# Fitting an antibody Fv to eel interferon a3-like

The surface this binder covers on interferon a3-like, from the eel genus Anguilla, is mostly helical. Acidic and basic side chains lie among exposed leucines and isoleucines, with a short stretch of loop alongside. The binder is an antibody Fv, made of a heavy and a light variable domain. All structures and changes in binding described here are computed, not measured.

Target sequence: MGGDITDARVHVPFPKTLYTSIHKAQVDDKVKFVHASIDQIIKLFDGNLDAVTWNRLKLEHFLIILDRQSRELQKCVSSASKYEKRLNRYFRKLKKNILKQRKYDAHSWELIRKEVLRHLQRLDLIMAATKTSVN

Starting Fv: VH: EVQLVESGGGLVQPGGSLRLSCAASGFTISGERMHWVRQAPGKGLEWVAKIYTSRGKTYYADSVKGRFTISADTSKNTAYLQMNSLRAEDTAVYYCSREDFDGDHIGMGYWGQGTLVTVSS VL: DIQMTQSPSSLSASVGDRVTITCRASQDISSFLAWYQQKPGKAPKLLIYSASKLSSGVPSRFSGSRSGTDFTLTISSLQPEDFATYYCQQLLLTSVSTFGQGTKVEIK

Backbone model:
Amino acid sequence: MGGDITDARVHVPFPKTLYTSIHKAQVDDKVKFVHASIDQIIKLFDGNLDAVTWNRLKLEHFLIILDRQSRELQKCVSSASKYEKRLNRYFRKLKKNILKQRKYDAHSWELIRKEVLRHLQRLDLIMAATKTSVN
Amino acid sequence: EVQLVESGGGLVQPGGSLRLSCAASGFTISGERMHWVRQAPGKGLEWVAKIYTSRGKTYYADSVKGRFTISADTSKNTAYLQMNSLRAEDTAVYYCSREDFDGDHIGMGYWGQGTLVTVSS
Amino acid sequence: DIQMTQSPSSLSASVGDRVTITCRASQDISSFLAWYQQKPGKAPKLLIYSASKLSSGVPSRFSGSRSGTDFTLTISSLQPEDFATYYCQQLLLTSVSTFGQGTKVEIK
Repeated sequence: MGGDITDARVHVPFPKTLYTSIHKAQVDDKVKFVHASIDQIIKLFDGNLDAVTWNRLKLEHFLIILDRQSRELQKCVSSASKYEKRLNRYFRKLKKNILKQRKYDAHSWELIRKEVLRHLQRLDLIMAATKTSVN
Repeated sequence: EVQLVESGGGLVQPGGSLRLSCAASGFTISGERMHWVRQAPGKGLEWVAKIYTSRGKTYYADSVKGRFTISADTSKNTAYLQMNSLRAEDTAVYYCSREDFDGDHIGMGYWGQGTLVTVSS
Repeated sequence: DIQMTQSPSSLSASVGDRVTITCRASQDISSFLAWYQQKPGKAPKLLIYSASKLSSGVPSRFSGSRSGTDFTLTISSLQPEDFATYYCQQLLLTSVSTFGQGTKVEIK
């Protein structure tokens, strides 16, 4: 299904270097990065959702959870992430080259779902590391 | 204390334009979910529009889509409803409201007192 | 759009009566529903949020429940100050919102 992200014409590389940088960052920078990343993920779902293959109500619950996490993180964030421009460029490429190019079809949304899961897995690791540091 | 005060209502001819303001106090509208709801004389409530001020995402009822624009100016702590190409059926009291976003509970707990818009020749 | 079908459109009841008002969603909306009370010339007042949770300051005689796409507002013992018009509203995050048509409660 969207399992071949290496298609040369639609390739949007996962931003590995961004996560490598954040692994070394201070807790404050990690929190800002997670907050900015969650906001970018929420923004992807502002587009046309008609062709999404997931249960619509499961999508609603998923987005409510992310929105709640973003609001909780906002309480700890006093300024924008220094990675904000790089995050914005990457997510703009996802929207343009995956969603818009395929007119928000079911295949494009499955590619987005898989990419978002990769980000969420990495963000969960960052969040776990910040909780351990606070302890 | 949370307060919402609408202004800008009045009499306007069909095809005309009007801008409603919703001045917020007791909270900042940044990061909030703001709504406009209207009620024609003797009729029920009709949801009109909402804005998520954190990212500027807007939604509109089909009856106003393309004619009305919801916006927010966080520096003035004010939400707006720009109404263009007004029709007689747009005659109503217009309420501004904010969602209650406390925990996992969703509902609109804060309302203004409304501003009357009358569209007639 | 999600249609909210509210019934009855009006009812007449005596002080002390148990009153029920129903609202049916045209599709599953989980618990993303609120109930409002409106008195003439006043803004709506939130009674119930998230389908079943009582808003602050609302008397405990008010309650909300959900069964699938059917939602119920109950007033266990109607009081003189409860005659008003009642509305349900669905409030999904990723779509437009809609109100039911309203139920006018009149005290005999």

Residues are numbered sequentially along each chain, not by an antibody scheme. Binder residues are marked heavy or light.

In the starting model, the heavy chain meets target Ile42, Asp46, Asp67 and Arg71, while the light chain covers target Leu49 and much of the helix from Arg56 to Ile64. Each design is made from, and compared with, the current lead, which at first is the starting Fv.

## 1. Light p.Thr94Lys

Relative to the current lead, light p.Thr94Lys seems to disfavor complex formation in the model. The threonine, in CDR-L3, hydrogen bonds to target Arg56 and Glu60 and rests against Leu49 and Glu60. Lysine keeps the backbone bond to Glu60, lies along target Phe45, Leu49 and Leu63, and forms a salt bridge with Asp46. That flexible ion pair apparently does not repay the loss of the threonine's side-chain hydrogen bonds. Threonine stays.

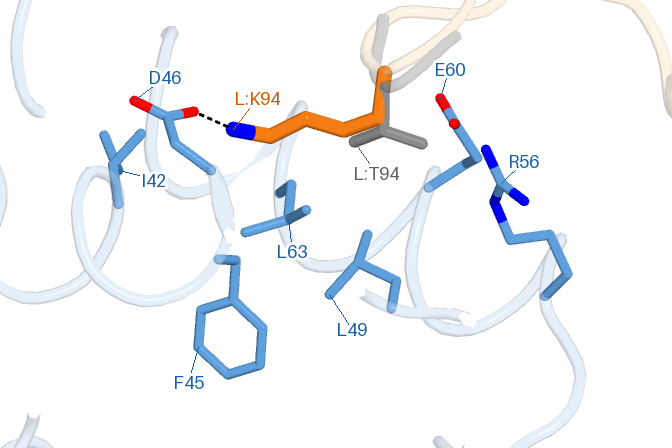
Light p.Thr94Lys near target Asp46, Arg56 and Glu60, with the old side chain gray, the new one orange and target residues blue. The close-ups each come from a single predicted structure, whose polar contacts are dashed; some don't hold up in repeat predictions, and the text doesn't count them.

## 2. Heavy p.Arg33Ser

Heavy p.Arg33Ser is predicted to weaken the association. The arginine reaches from CDR-H1 to form a salt bridge with target Asp67. Serine is short and uncharged, and only grazes target Arg71. Losing a partner for the aspartate is the likely cost, and the lead keeps arginine.

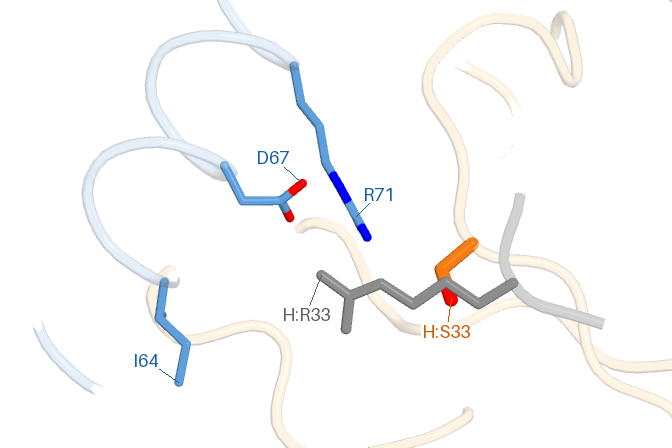
Heavy p.Arg33Ser with target Ile64, Asp67 and Arg71.

## 3. Light p.Ile29Phe

The predicted affinity with light p.Ile29Phe trails that of the current lead by a wide margin. Either side chain at this CDR-L1 position merely brushes target Leu57, so the direct contact explains little. Elsewhere, light Leu93 gains contact with target Asp67, but packing is lost between light Asp28 and target Leu57, light Thr94 and target Leu49, and heavy Arg55 and target Asp46. Position 29 often supports this loop from within, and the larger ring may distort it. The substitution is discarded.

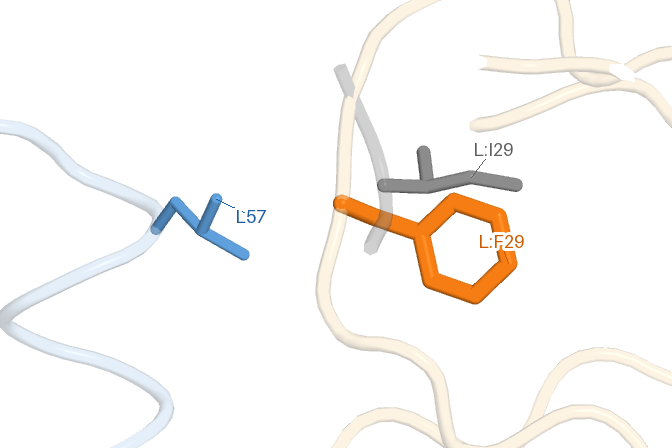
Light p.Ile29Phe beside target Leu57.

## 4. Light p.Leu92Gly

Light p.Leu92Gly appears to make complex formation less favorable in the model. The leucine, in CDR-L3, lies against target Glu60, and glycine leaves almost none of that contact. Light Phe32 picks up contact with target Leu57, evidently without making up the difference. Glycine may also loosen the loop. Leucine remains.

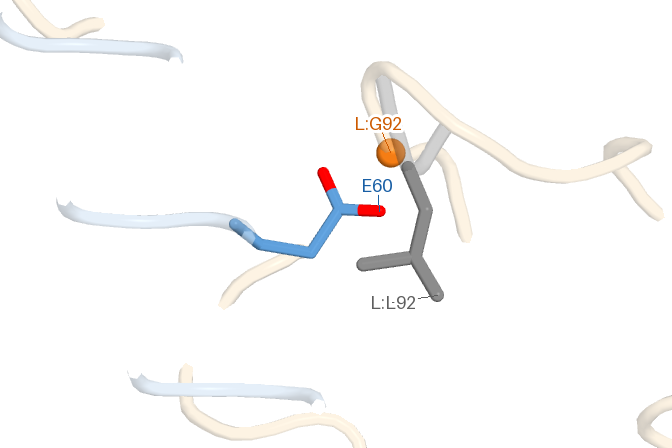
Light p.Leu92Gly beside target Glu60.

## 5. Light p.Leu92Ser

Light p.Leu92Ser leaves the predicted association about as strong as the current lead's. Serine trades the leucine's packing against target Glu60 for a hydrogen bond to the same residue. A glutamate offers both a short hydrocarbon stem and a carboxylate, so either kind of partner can suit it. Together with the glycine result, this suggests that position 92 needs some side chain engaging Glu60. With no clear gain, the lead is unchanged.

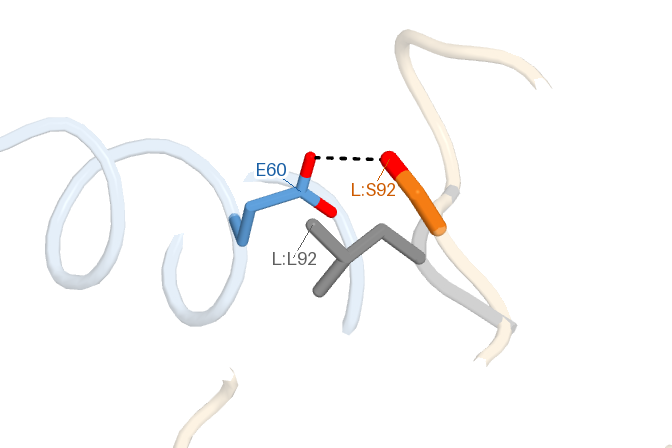
Light p.Leu92Ser beside target Glu60.

## 6. Heavy p.Ser54Tyr

The predicted affinity conferred by heavy p.Ser54Tyr exceeds that of the current lead. The serine, in CDR-H2, has no lasting contact with the target. Tyrosine lies against target Ser70, Arg71 and Gln74, and hydrogen bonds to His35 and to both the side chain and backbone of Ser70. A broad ring tipped with a hydroxyl is well suited to such a polar helical surface.

The binder also shifts on the target. Heavy Tyr52 now rests on target Asp67 and hydrogen bonds to it and to Arg71. Meanwhile, heavy Arg55 loses its salt bridge and packing with target Asp46, and heavy Phe101 leaves target Arg71. The gain probably reflects this whole rearrangement as well as the new ring. This design becomes the lead.

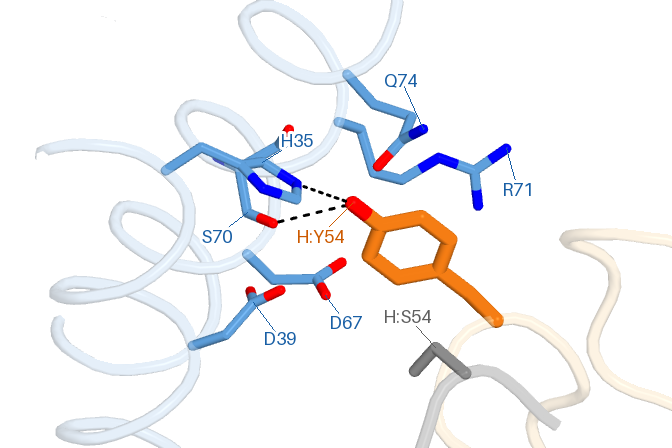
Heavy p.Ser54Tyr with target His35, Ser70, Arg71 and Gln74.

## 7. Heavy p.Gly31Tyr

In the model, heavy p.Gly31Tyr seems to work against complex formation. The CDR-H1 glycine hydrogen bonds to target Arg71 through its backbone. Tyrosine preserves that bond and adds packing against target Arg71, Gln74 and Lys75. Heavy Glu32 gains a salt bridge with Arg71, and heavy Tyr54 engages target Asp67. However, heavy Tyr52 loses its hold on both Asp67 and Arg71, which may outweigh the additions. Glycine is retained.

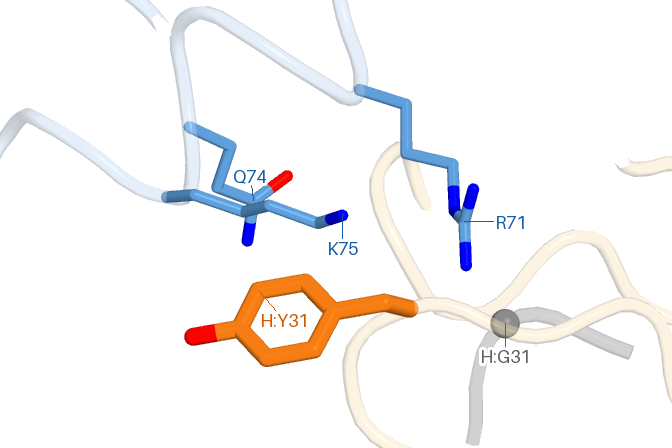
Heavy p.Gly31Tyr with target Arg71, Gln74 and Lys75.

## 8. Light p.Leu93Asn

Light p.Leu93Asn is predicted to weaken the association greatly. Both residues at this CDR-L3 position make a backbone hydrogen bond to target Glu60 and touch Ile64, so local contacts alone do not explain the drop. A polar amide is plausibly a much poorer neighbor for isoleucine than leucine is.

The heavy chain changes too. Its Gly31 loses the bond to target Arg71, and its Tyr52 loses those to Asp67 and Arg71, although heavy Tyr54 gains contact with target Asp67 and heavy Phe101 with target Arg68. The lead keeps leucine.

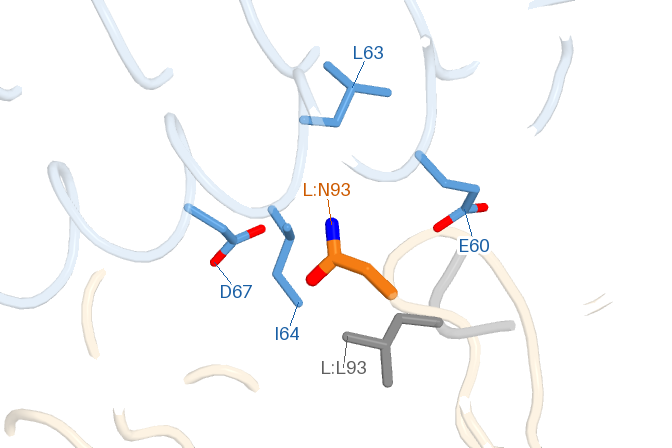
Light p.Leu93Asn with target Glu60, Leu63, Ile64 and Asp67.

## 9. Light p.Phe32Asn

The predicted affinity with light p.Phe32Asn roughly equals that of the current lead. The CDR-L1 phenylalanine spreads over target Leu57, Glu60 and His61, whereas asparagine only skims Leu57. Despite its extent, the ring's contact seems to contribute little net binding, for reasons the contacts do not reveal. Phenylalanine stays.

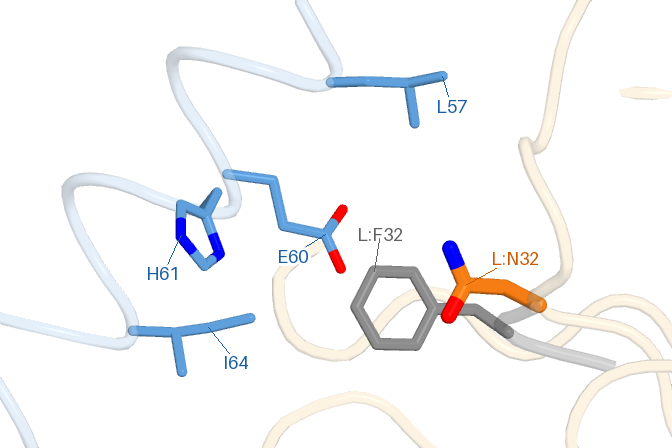
Light p.Phe32Asn with target Leu57, Glu60, His61 and Ile64.

## 10. Heavy p.Tyr52His

Heavy p.Tyr52His appears to disfavor complex formation strongly in the model. The CDR-H2 tyrosine links target Asp67 and Arg71 by hydrogen bonds and rests on Asp67. The shorter histidine keeps only a bond to Asp67.

Nearby heavy Tyr54 loses its hydrogen bonds to target His35 and Ser70, leaning instead against His35 and Asp39. A new salt bridge from heavy Glu32 to target Arg71 does not compensate. The two tyrosines seem to work together, and both are kept.

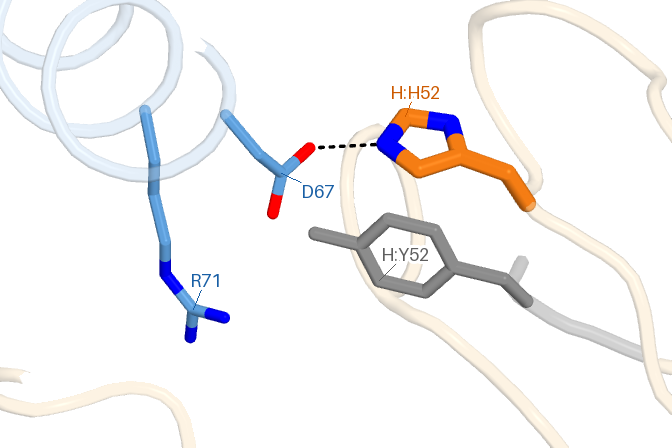
Heavy p.Tyr52His with target Asp67 and Arg71.

## 11. Light p.Thr94Phe

Light p.Thr94Phe is predicted to strengthen the association. In the current lead, the threonine hydrogen bonds to target Glu60 through both side chain and backbone, and touches Glu60 and Leu63. Phenylalanine gives up the side-chain bond but keeps the backbone one, and extends the packing to target Ile64 and Asp67. Covering the nonpolar Leu63 and Ile64 with a ring probably gains more than the hydroxyl provided. This design becomes the lead, with heavy Tyr54 carried forward.

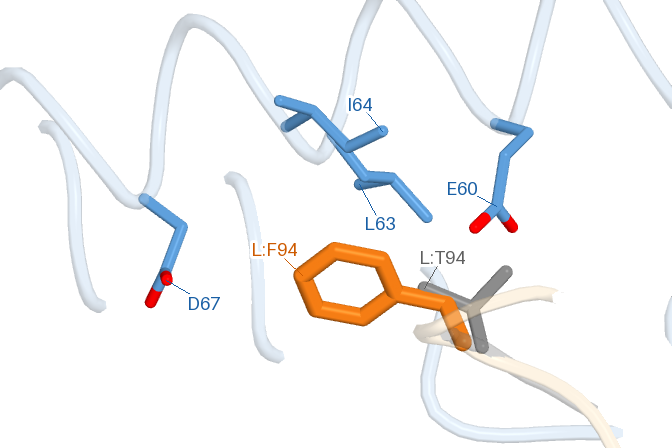
Light p.Thr94Phe with target Glu60, Leu63, Ile64 and Asp67.

## 12. Light p.Phe94Arg

The predicted affinity conferred by light p.Phe94Arg falls short of the current lead's. Arginine keeps the backbone bond to target Glu60 and contact with Glu60 and Leu63, but leaves Ile64 and Asp67 and forms a salt bridge with Asp46. Heavy Lys57 loses its bond to the backbone of that aspartate. Light Leu92 comes off target Glu60, while light Phe32 settles on Glu60 and His61. As with lysine, reaching Asp46 from here seems a poor trade, and phenylalanine remains.

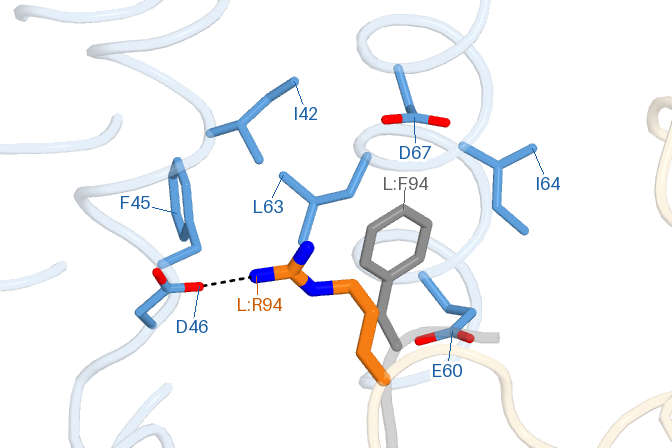
Light p.Phe94Arg with target Asp46, Glu60, Leu63 and Ile64.

## 13. Light p.Lys53Ser

Light p.Lys53Ser seems to leave modelled complex formation essentially unaffected. Neither residue at this CDR-L2 position makes steady contact with the target, so removing the charge plausibly matters little. The substitution is not carried forward.

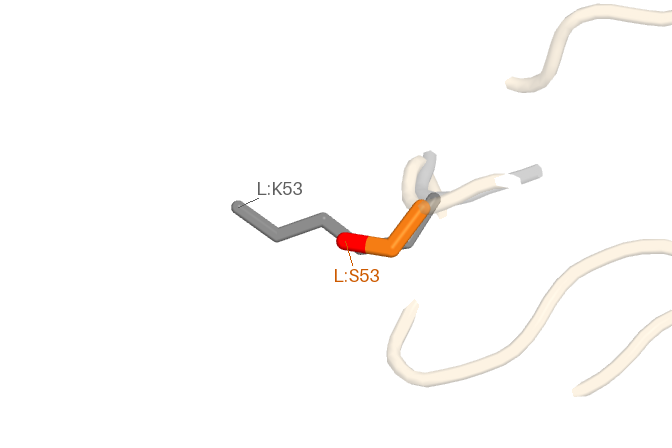
Light p.Lys53Ser, with no target residue near enough to be drawn.

## 14. Light p.Phe94Ser

Light p.Phe94Ser is predicted to weaken the association. Serine hydrogen bonds to target Glu60 through its side chain and backbone, much as threonine does, but gives up the ring's packing against Glu60, Leu63, Ile64 and Asp67. Heavy Arg33 regains its salt bridge with target Asp67, and light Phe32 meets target Glu60 and His61, yet the balance is unfavorable. This supports the inference that position 94 profits most from nonpolar coverage. Phenylalanine is kept.

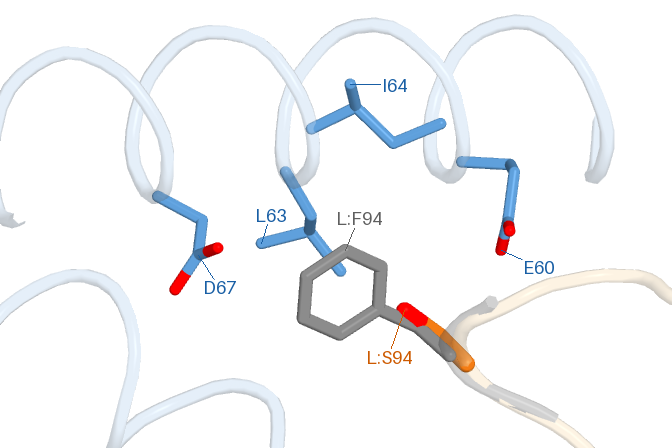
Light p.Phe94Ser with target Glu60, Leu63, Ile64 and Asp67.

## What the predictions favor

The best design overall is heavy p.Ser54Tyr/light p.Thr94Phe. Its predicted binding is far stronger than that of the starting Fv, and its interface is modelled with confidence.

Final Fv: VH: EVQLVESGGGLVQPGGSLRLSCAASGFTISGERMHWVRQAPGKGLEWVAKIYTYRGKTYYADSVKGRFTISADTSKNTAYLQMNSLRAEDTAVYYCSREDFDGDHIGMGYWGQGTLVTVSS VL: DIQMTQSPSSLSASVGDRVTITCRASQDISSFLAWYQQKPGKAPKLLIYSASKLSSGVPSRFSGSRSGTDFTLTISSLQPEDFATYYCQQLLLFSVSTFGQGTKVEIK

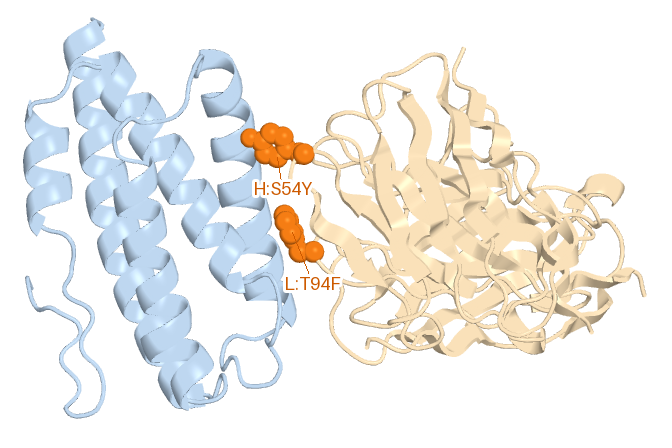
The whole final complex, with the target pale blue, the binder pale orange and the side chains that differ from the start as orange spheres.

The predictions favor a binder that holds two neighboring patches. On the polar patch, they favor tyrosine at heavy 52, linking target Asp67 and Arg71, and at heavy 54, reaching target His35, Ser70 and Gln74. Glycine at heavy 31 offers its backbone to target Arg71. Arginine is preferred to serine at heavy 33 in the starting pose, though its salt bridge is absent from the final model. There, heavy Arg55 pairs with target Asp39 and Asp67, and heavy Lys57 meets target Asp46, but neither position was varied.

On the patch formed by target Glu60, Leu63 and Ile64, the predictions favor leucine at light 93 and phenylalanine at light 94, each with a backbone hydrogen bond to Glu60. Light 92 accepts leucine or serine, while light 32 tolerates asparagine and light 53 serine.

The largest predicted penalties come from phenylalanine at light 29, asparagine at light 93 and histidine at heavy 52. Also to be avoided are glycine at light 92, a basic side chain or serine at light 94, and added bulk at heavy 31 that displaces heavy Tyr52.